How does an antibody grip a mostly helical surface where acidic and basic side chains sit side by side, along with a patch of glycine, alanine and valine? Charged groups give up water when they are buried, and they generally need suitable partners in return. That is the problem posed by this site on a DUF4404 family protein from Streptomyces.

Target: MSVQDLRHRLESLRERLDEQPALAPREREEIRALIDKIEDRLRTGDTTSHSGLTHGVSLSAERFEADHPGVAGALRGIGVALANIGI

Starting antibody Fv: VH: DVQLVESGGGLVQPGGSRKLSCAASGFTFSKRRIHWVRQAPEMGLEWVAYISGRTGSAYYGDTVKGRFTISRDNPKNTLFLQMTSLRSEDTAMYYCARGTFTPDGGLISFAYWGQGTSVTVSS VL: NIMLTQSPSSLAVSAGERVTMSCKSTQSLFDEYEKINQLAWYQQKPGQSPKLLIYWASNRDSGVPDRFTGSGSGTDFTLTINSVQPEDLAVYYCHQDMLPYTFGGGTKLEIK

The two are predicted to dock like this:
């Protein structure tokens, strides 16, 4: 469980978004915004424990489960990695 | 067609330095992570490093951390591996490799490979 | 780091025979969130670069003949060649697709 694992998962999700033509533009923007928030926290070193970011990731994963199960799975993995490093 | 062509190998003395290049074509280079993977004679394959397309973040295998630097020049569609403090165990064929995405959207790390460039570290 | 152990290290068979080779991982390769095993098999013929055969333990890459079958899950994986052809002379590697990436030591297949 490491910051490096989380960063690797975020990089993989970004590449997946670039290669997923079936995602609607709003869905793509939503996920990119979430990735950006997580990466910003990693860059600043902000480890303030607020459940909002992890909760937002979980909600996003639930929303994508039916139509984009691969994206939902990737988001769940990111949520666990976030929880493990205390974000 | 995806094409990856490595160059810059050769004979190097221990402790020396060498910079490898990988010329890429047939895809949007700036958006894709690219890897270096090496294969020693009589040995298996070993992942060396990758560099992200968008962020430029670099990730290294444990055996090369601190000695090797992966980099890219996106306008020239070129990947580099700067090797320093070379040891005999770095003797290998060096490949660059790119992944692909399955129809289900999964990432496979090493779907396309170049032909490799050989580095021999010998006194 | 996740280590992969392949067996046997080499084998020789006649064309038409069935071949089975093993890859064992020190940790589970099953991703509970994406529901896939992050294990791939590569073929490397003499003088060539590795070529992807099987991804996610059991999915054949495009253009790979039906005689190649991947199976297994978790920590134990198998590559089977149902009726070996002369062109299958190669070293076969398993690879786990979690950072840091690792490969097995390979199984060399020779045709008698």
């Amino acid at each position: 469980m490491s910051v490096q694992d989380l960063r690797h998962r975020l990089e993989s999700l970004r590449e997946r978004l670039d290669e997923q033509p079936a995602l609607a533009p709003r869905e793509r923007e939503e996920i990119r915004a979430l990735i950006d928030k997580i990466e910003d926290r990693l860059r600043t070193g902000d480890t303030t424990s607020h459940s909002g970011l992890t909760h937002g990731v979980s909600l996003s994963a639930e929303r994508f489960e039916a139509d984009h199960p691969g994206v939902a799975g990737a988001l769940r993995g990111i949520g666990v990695a976030l929880a493990n490093i205390g974000i | 067609d995806v094409q990856l062509v490595e160059s810059g190998g050769g004979l190097v003395q221990p402790g020396g330095s060498r910079k490898l290049s990988c010329a890429a074509s047939g895809f949007t280079f700036s958006k894709r992570r690219i890897h270096w993977v090496r294969q020693a004679p009589e040995m298996g394959l070993e992942w060396v490093a990758y560099i992200s397309g968008r962020t430029g973040s670099a990730y290294y295998g444990d055996t090369v951390k601190g000695r090797f630097t992966i980099s890219r020049d996106n306008p020239k569609n070129t990947l580099f591996l700067q090797m320093t403090s070379l040891r005999s165990e770095d003797t290998a064929m060096y490949y660059c490799a790119r992944g692909t995405f399955t129809p289900d959207g999964g990432l496979i790390s090493f779907a396309y490979w170049g032909q490799g460039t050989s580095v021999t570290v010998s006194s | 780091n996740i280590m992969l152990t392949q067996s046997p290290s080499s084998l020789a068979v006649s064309a038409g025979e069935r071949v089975t080779m093993s890859c064992k991982s020190t940790q589970s390769l099953f991703d509970e969130y994406e529901k896939i095993n992050q294990l791939a098999w590569y073929q490397q013929k003499p003088g060539q670069s590795p070529k992807l055969l099987i991804y996610w333990a059991s999915n054949r890459d495009s253009g790979v003949p039906d005689r190649f079958t991947g199976s297994g899950s978790g920590t134990d994986f198998t590559l089977t060649i149902n009726s070996v052809q002369p062109e299958d002379l190669a070293v076969y590697y398993c690879h786990q697709d979690m950072l840091p990436y690792t490969f097995g030591g390979g199984t060399k297949l020779e045709i008698k």

All structures and binding changes here come from computer prediction, with nothing measured at the bench. Numbering is sequential along each chain; antibody residues carry VH or VL, and unprefixed residues belong to the target. Each design is made from, and compared with, the best so far, called the template.

VH T55, in CDR-H2, hydrogen-bonds to the target's E11. Is VH T55->V predicted to hurt binding?

Result: Yes, predicted binding suffers. Valine makes no lasting contact, although VH R32 gains a salt bridge with E19. Valine resembles threonine in size but lacks its hydroxyl, which is probably what matters here.

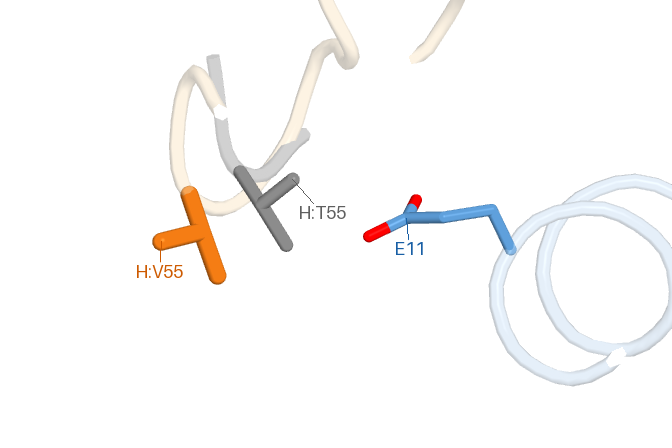
VH T55->V near E11, with the old side chain gray, the new one orange and target residues blue. Each close-up shows one of several predicted models, with close polar atoms joined by dashes; a bond that most other predictions lack is treated as absent in the text.

VL E34 forms a salt bridge with R16 and rests against G73 and A74, while VL Y101 grazes H8. Does VL E34->Y + VL Y101->R strengthen, weaken or preserve modelled binding?

Result: It weakens it greatly, by this estimate. No reliable pose emerges. Removing the partner of R16 while adding positive charge may be responsible, but this design cannot separate the mutations.

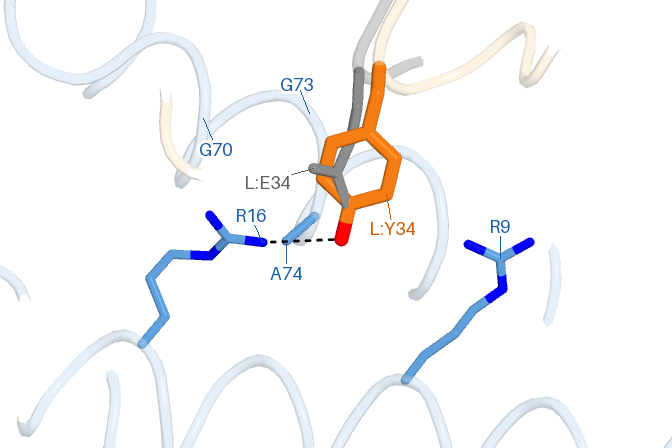
VL E34->Y with R9, R16, G70, G73 and A74.

VH L107 lightly brushes S12 and E15, as VL Y101 does H8. True or false: VH L107->M + VL Y101->K is predicted to bind less tightly than the template.

Result: True, it is predicted to bind less tightly. The antibody's placement is too uncertain for contacts to explain why.

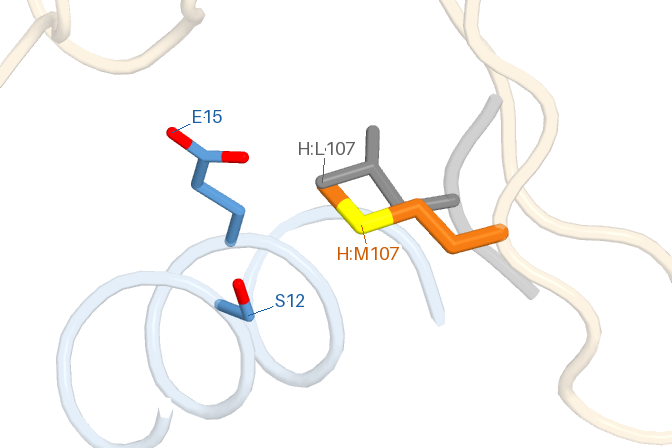
VH L107->M near S12 and E15.

VL Y33, in CDR-L1, lies against R76, G77 and V80. If we make VL Y33->S, do we lose predicted affinity?

Result: No, predicted affinity is about the same, and the template stays. Serine touches R76 and makes a backbone hydrogen bond with it, while VL E34 loses contact with A74. The ring seems dispensable here.

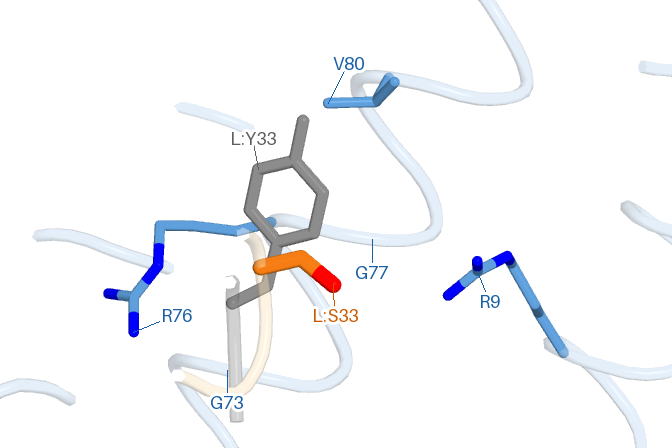
VL Y33->S with R9, G73, R76, G77 and V80.

VH F101, in CDR-H3, sits against E15, R16 and E19. Is VH F101->H predicted to bind more strongly?

Result: Yes, it appears stronger in the model and becomes the template. Histidine keeps the E15 and E19 contacts and hydrogen-bonds to E15. VH R32 gains a salt bridge with E19, and the backbone hydrogen bond to R16 passes from VH G105 to VH D104. A polar ring probably suits these charged surroundings better.

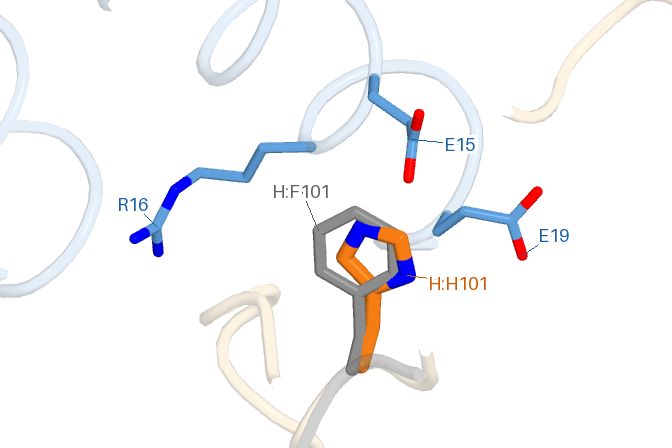
VH F101->H beside E15, R16 and E19.

VH K31 touches D18, and VL Y33 now covers G73, R76, G77 and V80. Before ordering VH K31->R + VL Y33->F, should we expect it to hurt binding?

Result: No, it helps predicted binding, and both mutations are kept. Arginine still touches D18; phenylalanine covers the same patch and adds a backbone hydrogen bond to R76. Either mutation could supply the gain.

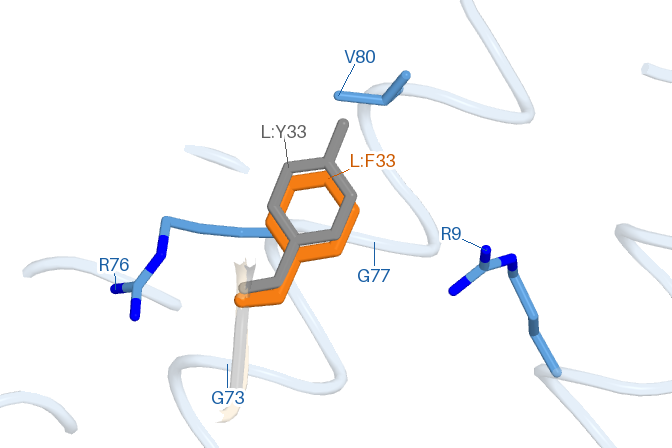
VL Y33->F with R9, G73, R76, G77 and V80.

VH R33, in CDR-H1, hydrogen-bonds to S12 and holds E15 through a salt bridge and a backbone hydrogen bond. What is your estimate for VH R33->Y: stronger, weaker or unchanged binding?

Result: Much weaker, by this estimate. The model finds no convincing pose. Tyrosine cannot supply the charge that pairs with E15, a likely cause.

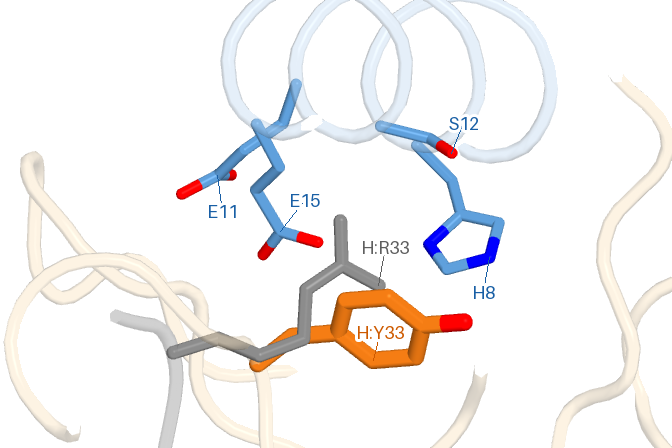
VH R33->Y with H8, E11, S12 and E15.

VH S57, in CDR-H2, hydrogen-bonds to E11. True or false: VH S57->R binds less tightly in the model.

Result: False; it is predicted to bind more tightly and becomes the template. Arginine forms salt bridges with E11 and E39 and lies against R7. VH T55 gains contact with R14, and VH Y59 a hydrogen bond to E11. Reaching both acids apparently outweighs repulsion from R7.

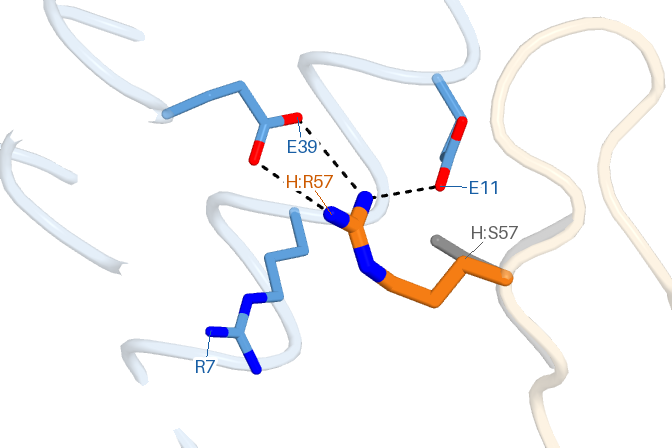
VH S57->R among R7, E11 and E39.

VH R33 engages S12 and E15, while VH G105 skims R16 and Q20. Does VH R33->H + VH G105->E cost predicted affinity?

Result: Yes, predicted affinity falls sharply. No dependable pose remains. Histidine is shorter than arginine and mostly neutral, so it probably serves E15 poorly, though the new glutamate may contribute.

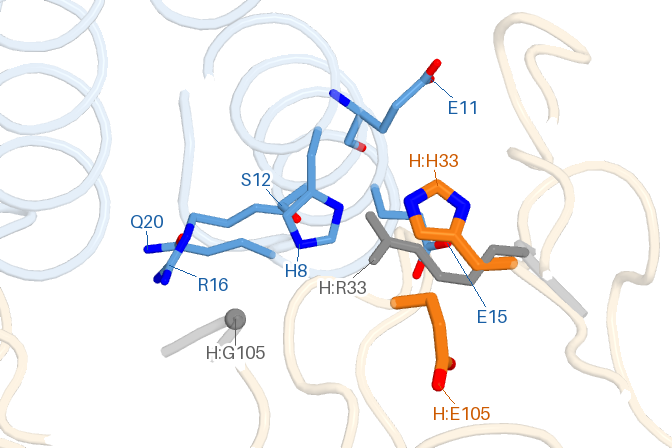
VH R33->H + VH G105->E laid onto the template's pose, with H8, E11, S12, E15, R16 and Q20.

VH Y59, in CDR-H2, lies across Q4, R7, H8 and E11, hydrogen-bonding to the last. Is VH Y59->G predicted to bind more strongly?

Result: No, it appears far weaker in the model. Glycine keeps none of these contacts, VH Y50 lets go of H8, and VH R32 loses its salt bridge with E15. The ring seems to support the wider interface.

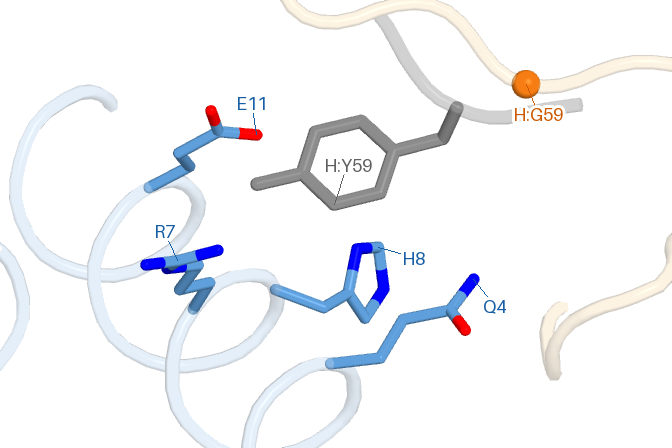
VH Y59->G with Q4, R7, H8 and E11.

VL Y101, in CDR-L3, only just reaches H8. Would you expect VL Y101->T to hurt binding?

Result: Yes, computed binding suffers. Threonine has no stable contact with the target. So small a contact loss explains little; perhaps the tyrosine helps position neighbouring loops.

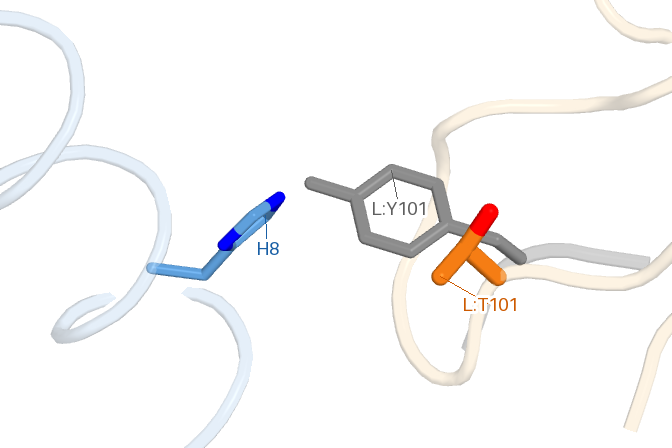
VL Y101->T near H8.

Consider the same tyrosine at the edge of H8. Does VL Y101->R strengthen, weaken or preserve modelled binding?

Result: It weakens it greatly, by this estimate. Arginine still grazes H8, so contacts do not explain the drop. The position may need an uncharged aromatic ring, which would also fit the earlier paired designs placing arginine or lysine here.

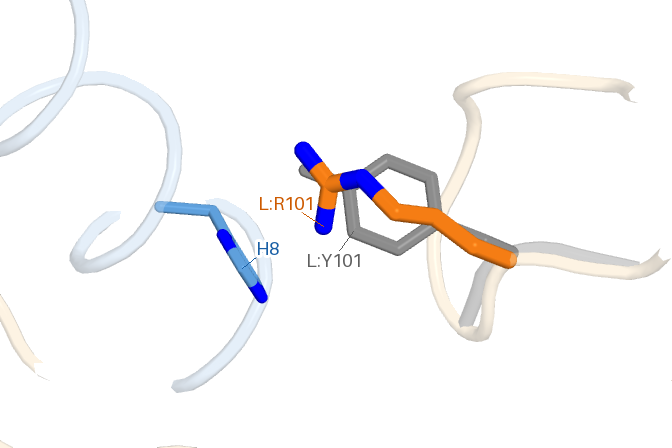
VL Y101->R near H8.

VH R57 bridges E11 and E39 while lying against R7. True or false: VH R57->F is predicted to bind less tightly.

Result: True, predicted binding is looser. Phenylalanine touches R7 but cannot form salt bridges, the likely cost. VH R31 and VH R54 also lose packing against D18, and VH T55 against R14.

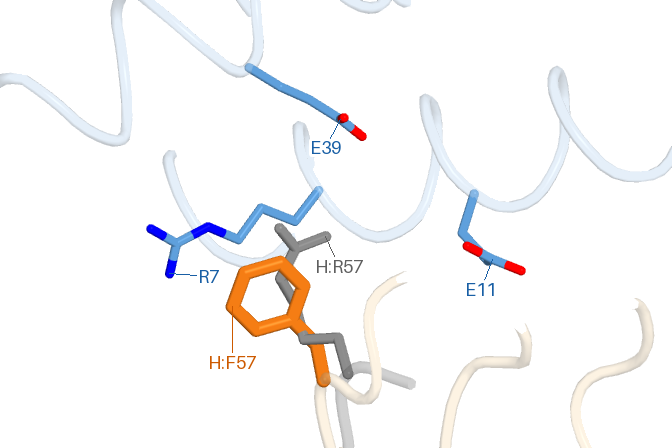
VH R57->F among R7, E11 and E39.

VH P103 brushes Q20, and VL E34 pairs with R16 and touches G73. If we make VH P103->E + VL E34->I, do we lose predicted affinity?

Result: Yes, predicted affinity falls steeply. The new glutamate finds no steady partner, and isoleucine keeps only G73. VH R32 loses its bridge to E15 and VH Y59 its hydrogen bond to E11, although VL D31 now pairs with R9 and VH R54 touches R14. Losing the R16 salt bridge is a plausible cause, but it is not isolated.

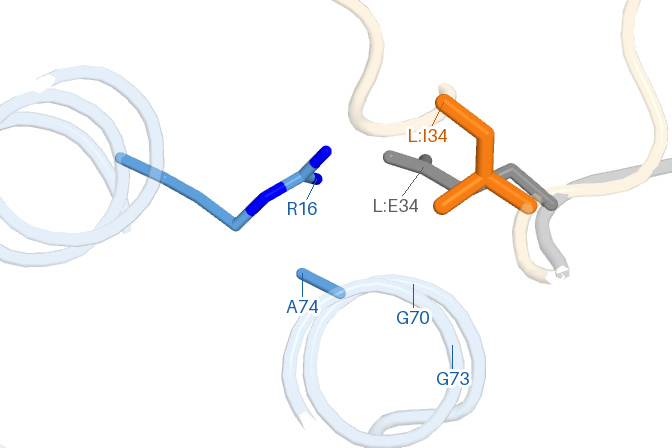
VL E34->I with R16, G70, G73 and A74.

VH G105 skims R16 and Q20, while VL L99 rests on Q4 and H8. Is VH G105->R + VL L99->T predicted to bind more strongly?

Result: No, it appears much weaker in the model. Arginine makes a backbone hydrogen bond to R16, threonine loses leucine's contacts, and VL P100 meets H8. The salt bridge from VH R32 to E15 goes, as does packing of VH T55 against E11 and VH H101 against E19. Lost leucine packing or extra positive charge near R16 could be responsible.

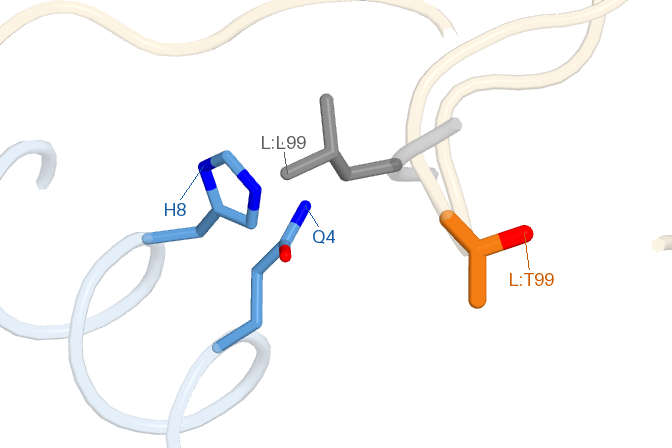
VL L99->T near Q4 and H8.

VH R31 touches D18, and VH S52 hydrogen-bonds to E11. Before ordering VH R31->Y + VH S52->K, should we expect binding to suffer?

Result: Yes, predicted binding suffers badly. The pose becomes uncertain. Lysine might complement E11 in charge yet be too long for serine's place, though the tyrosine could equally be at fault.

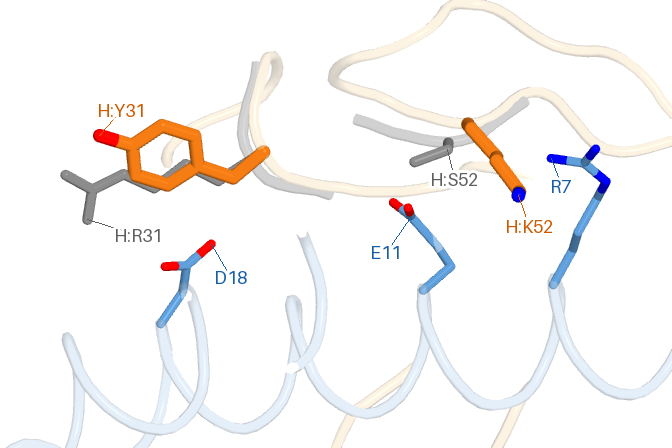
VH R31->Y + VH S52->K with R7, E11 and D18.

VH R57 pairs with E11 and E39, whereas VL D97 has no consistent target contact. Do you estimate that VH R57->L + VL D97->G strengthens, weakens or preserves binding?

Result: It weakens it greatly, by this estimate. Leucine keeps only R7, and glycine grazes H8. VH R33 gains contacts with H8 and E11, and VH G53 with E11, but VH Y50 loses its hydrogen bond to H8 and packing against D18 recedes. The missing salt bridges probably matter, as with phenylalanine, and glycine may also loosen CDR-L3.

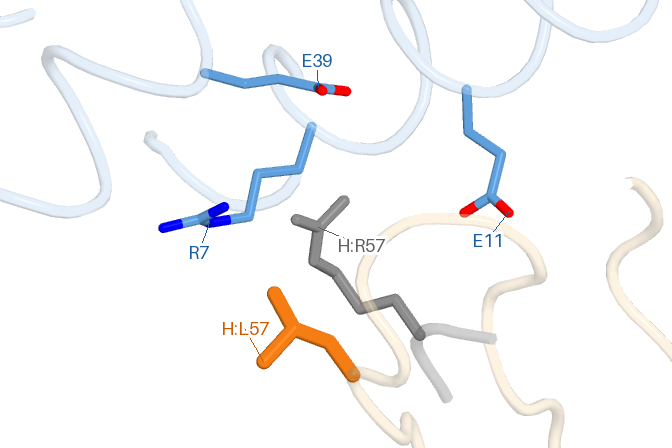
VH R57->L among R7, E11 and E39.

VH R33 bonds to S12 and E15 in the template. Does VH R33->L cost predicted affinity?

Result: Yes, predicted affinity drops sharply. As with tyrosine and histidine here, no trustworthy pose emerges, suggesting that arginine's charge and reach anchor the interface.

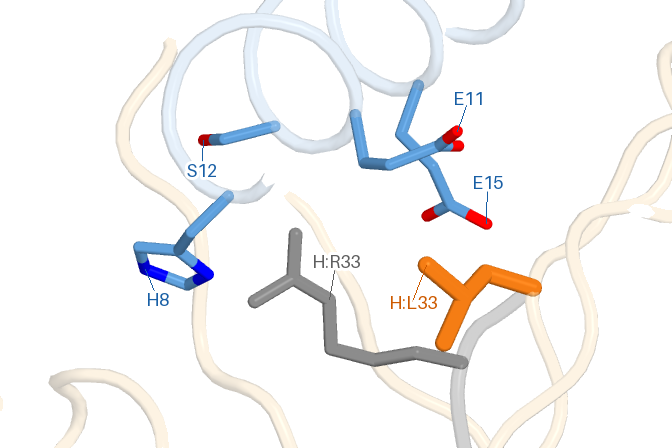
VH R33->L with H8, E11, S12 and E15.

The best design carries VH K31->R + VH S57->R + VH F101->H + VL Y33->F. It is predicted to bind far better than the starting antibody, with a confidently modelled interface.

Final design: VH: DVQLVESGGGLVQPGGSRKLSCAASGFTFSRRRIHWVRQAPEMGLEWVAYISGRTGRAYYGDTVKGRFTISRDNPKNTLFLQMTSLRSEDTAMYYCARGTHTPDGGLISFAYWGQGTSVTVSS VL: NIMLTQSPSSLAVSAGERVTMSCKSTQSLFDEFEKINQLAWYQQKPGQSPKLLIYWASNRDSGVPDRFTGSGSGTDFTLTINSVQPEDLAVYYCHQDMLPYTFGGGTKLEIK

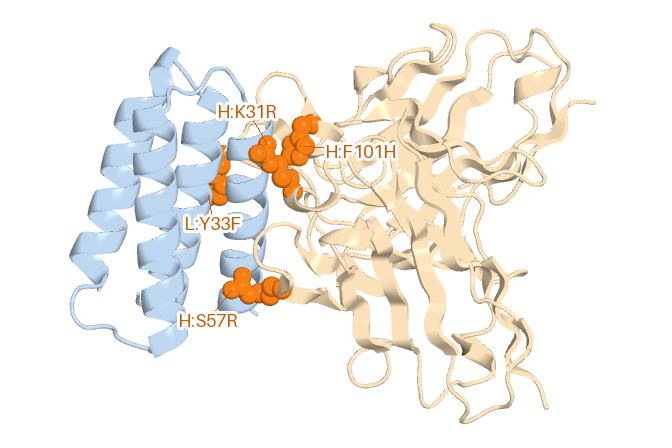
The final complex, with the target pale blue, the antibody pale orange and side chains that differ from the start as orange spheres.

The predictions favor positive charges and hydrogen-bond donors aimed at the target's acids. Arginine suits VH 33, facing E15, and VH 57, reaching E11 and E39, while VH R32 and VH R54 pair with E15 and D18. Around E11, the favored arrangement has small hydroxyl side chains at VH 52 and VH 55 and tyrosine at VH 59. Beside E15 and E19, histidine is preferred to phenylalanine at VH 101.

On VL, the predictions favor keeping tyrosine at VL 101, despite its faint contact. Glutamate at VL 34 for R16 and leucine at VL 99 for Q4 and H8 also look worth keeping, although their evidence, like that for VH 52, comes only from paired mutations. VL 33 is more forgiving, accepting serine or an aromatic ring. Avoid replacing salt-bridge partners or the hydroxyl of VH T55 with nonpolar groups, stripping the ring from VH Y59, or assuming that positive charge helps everywhere.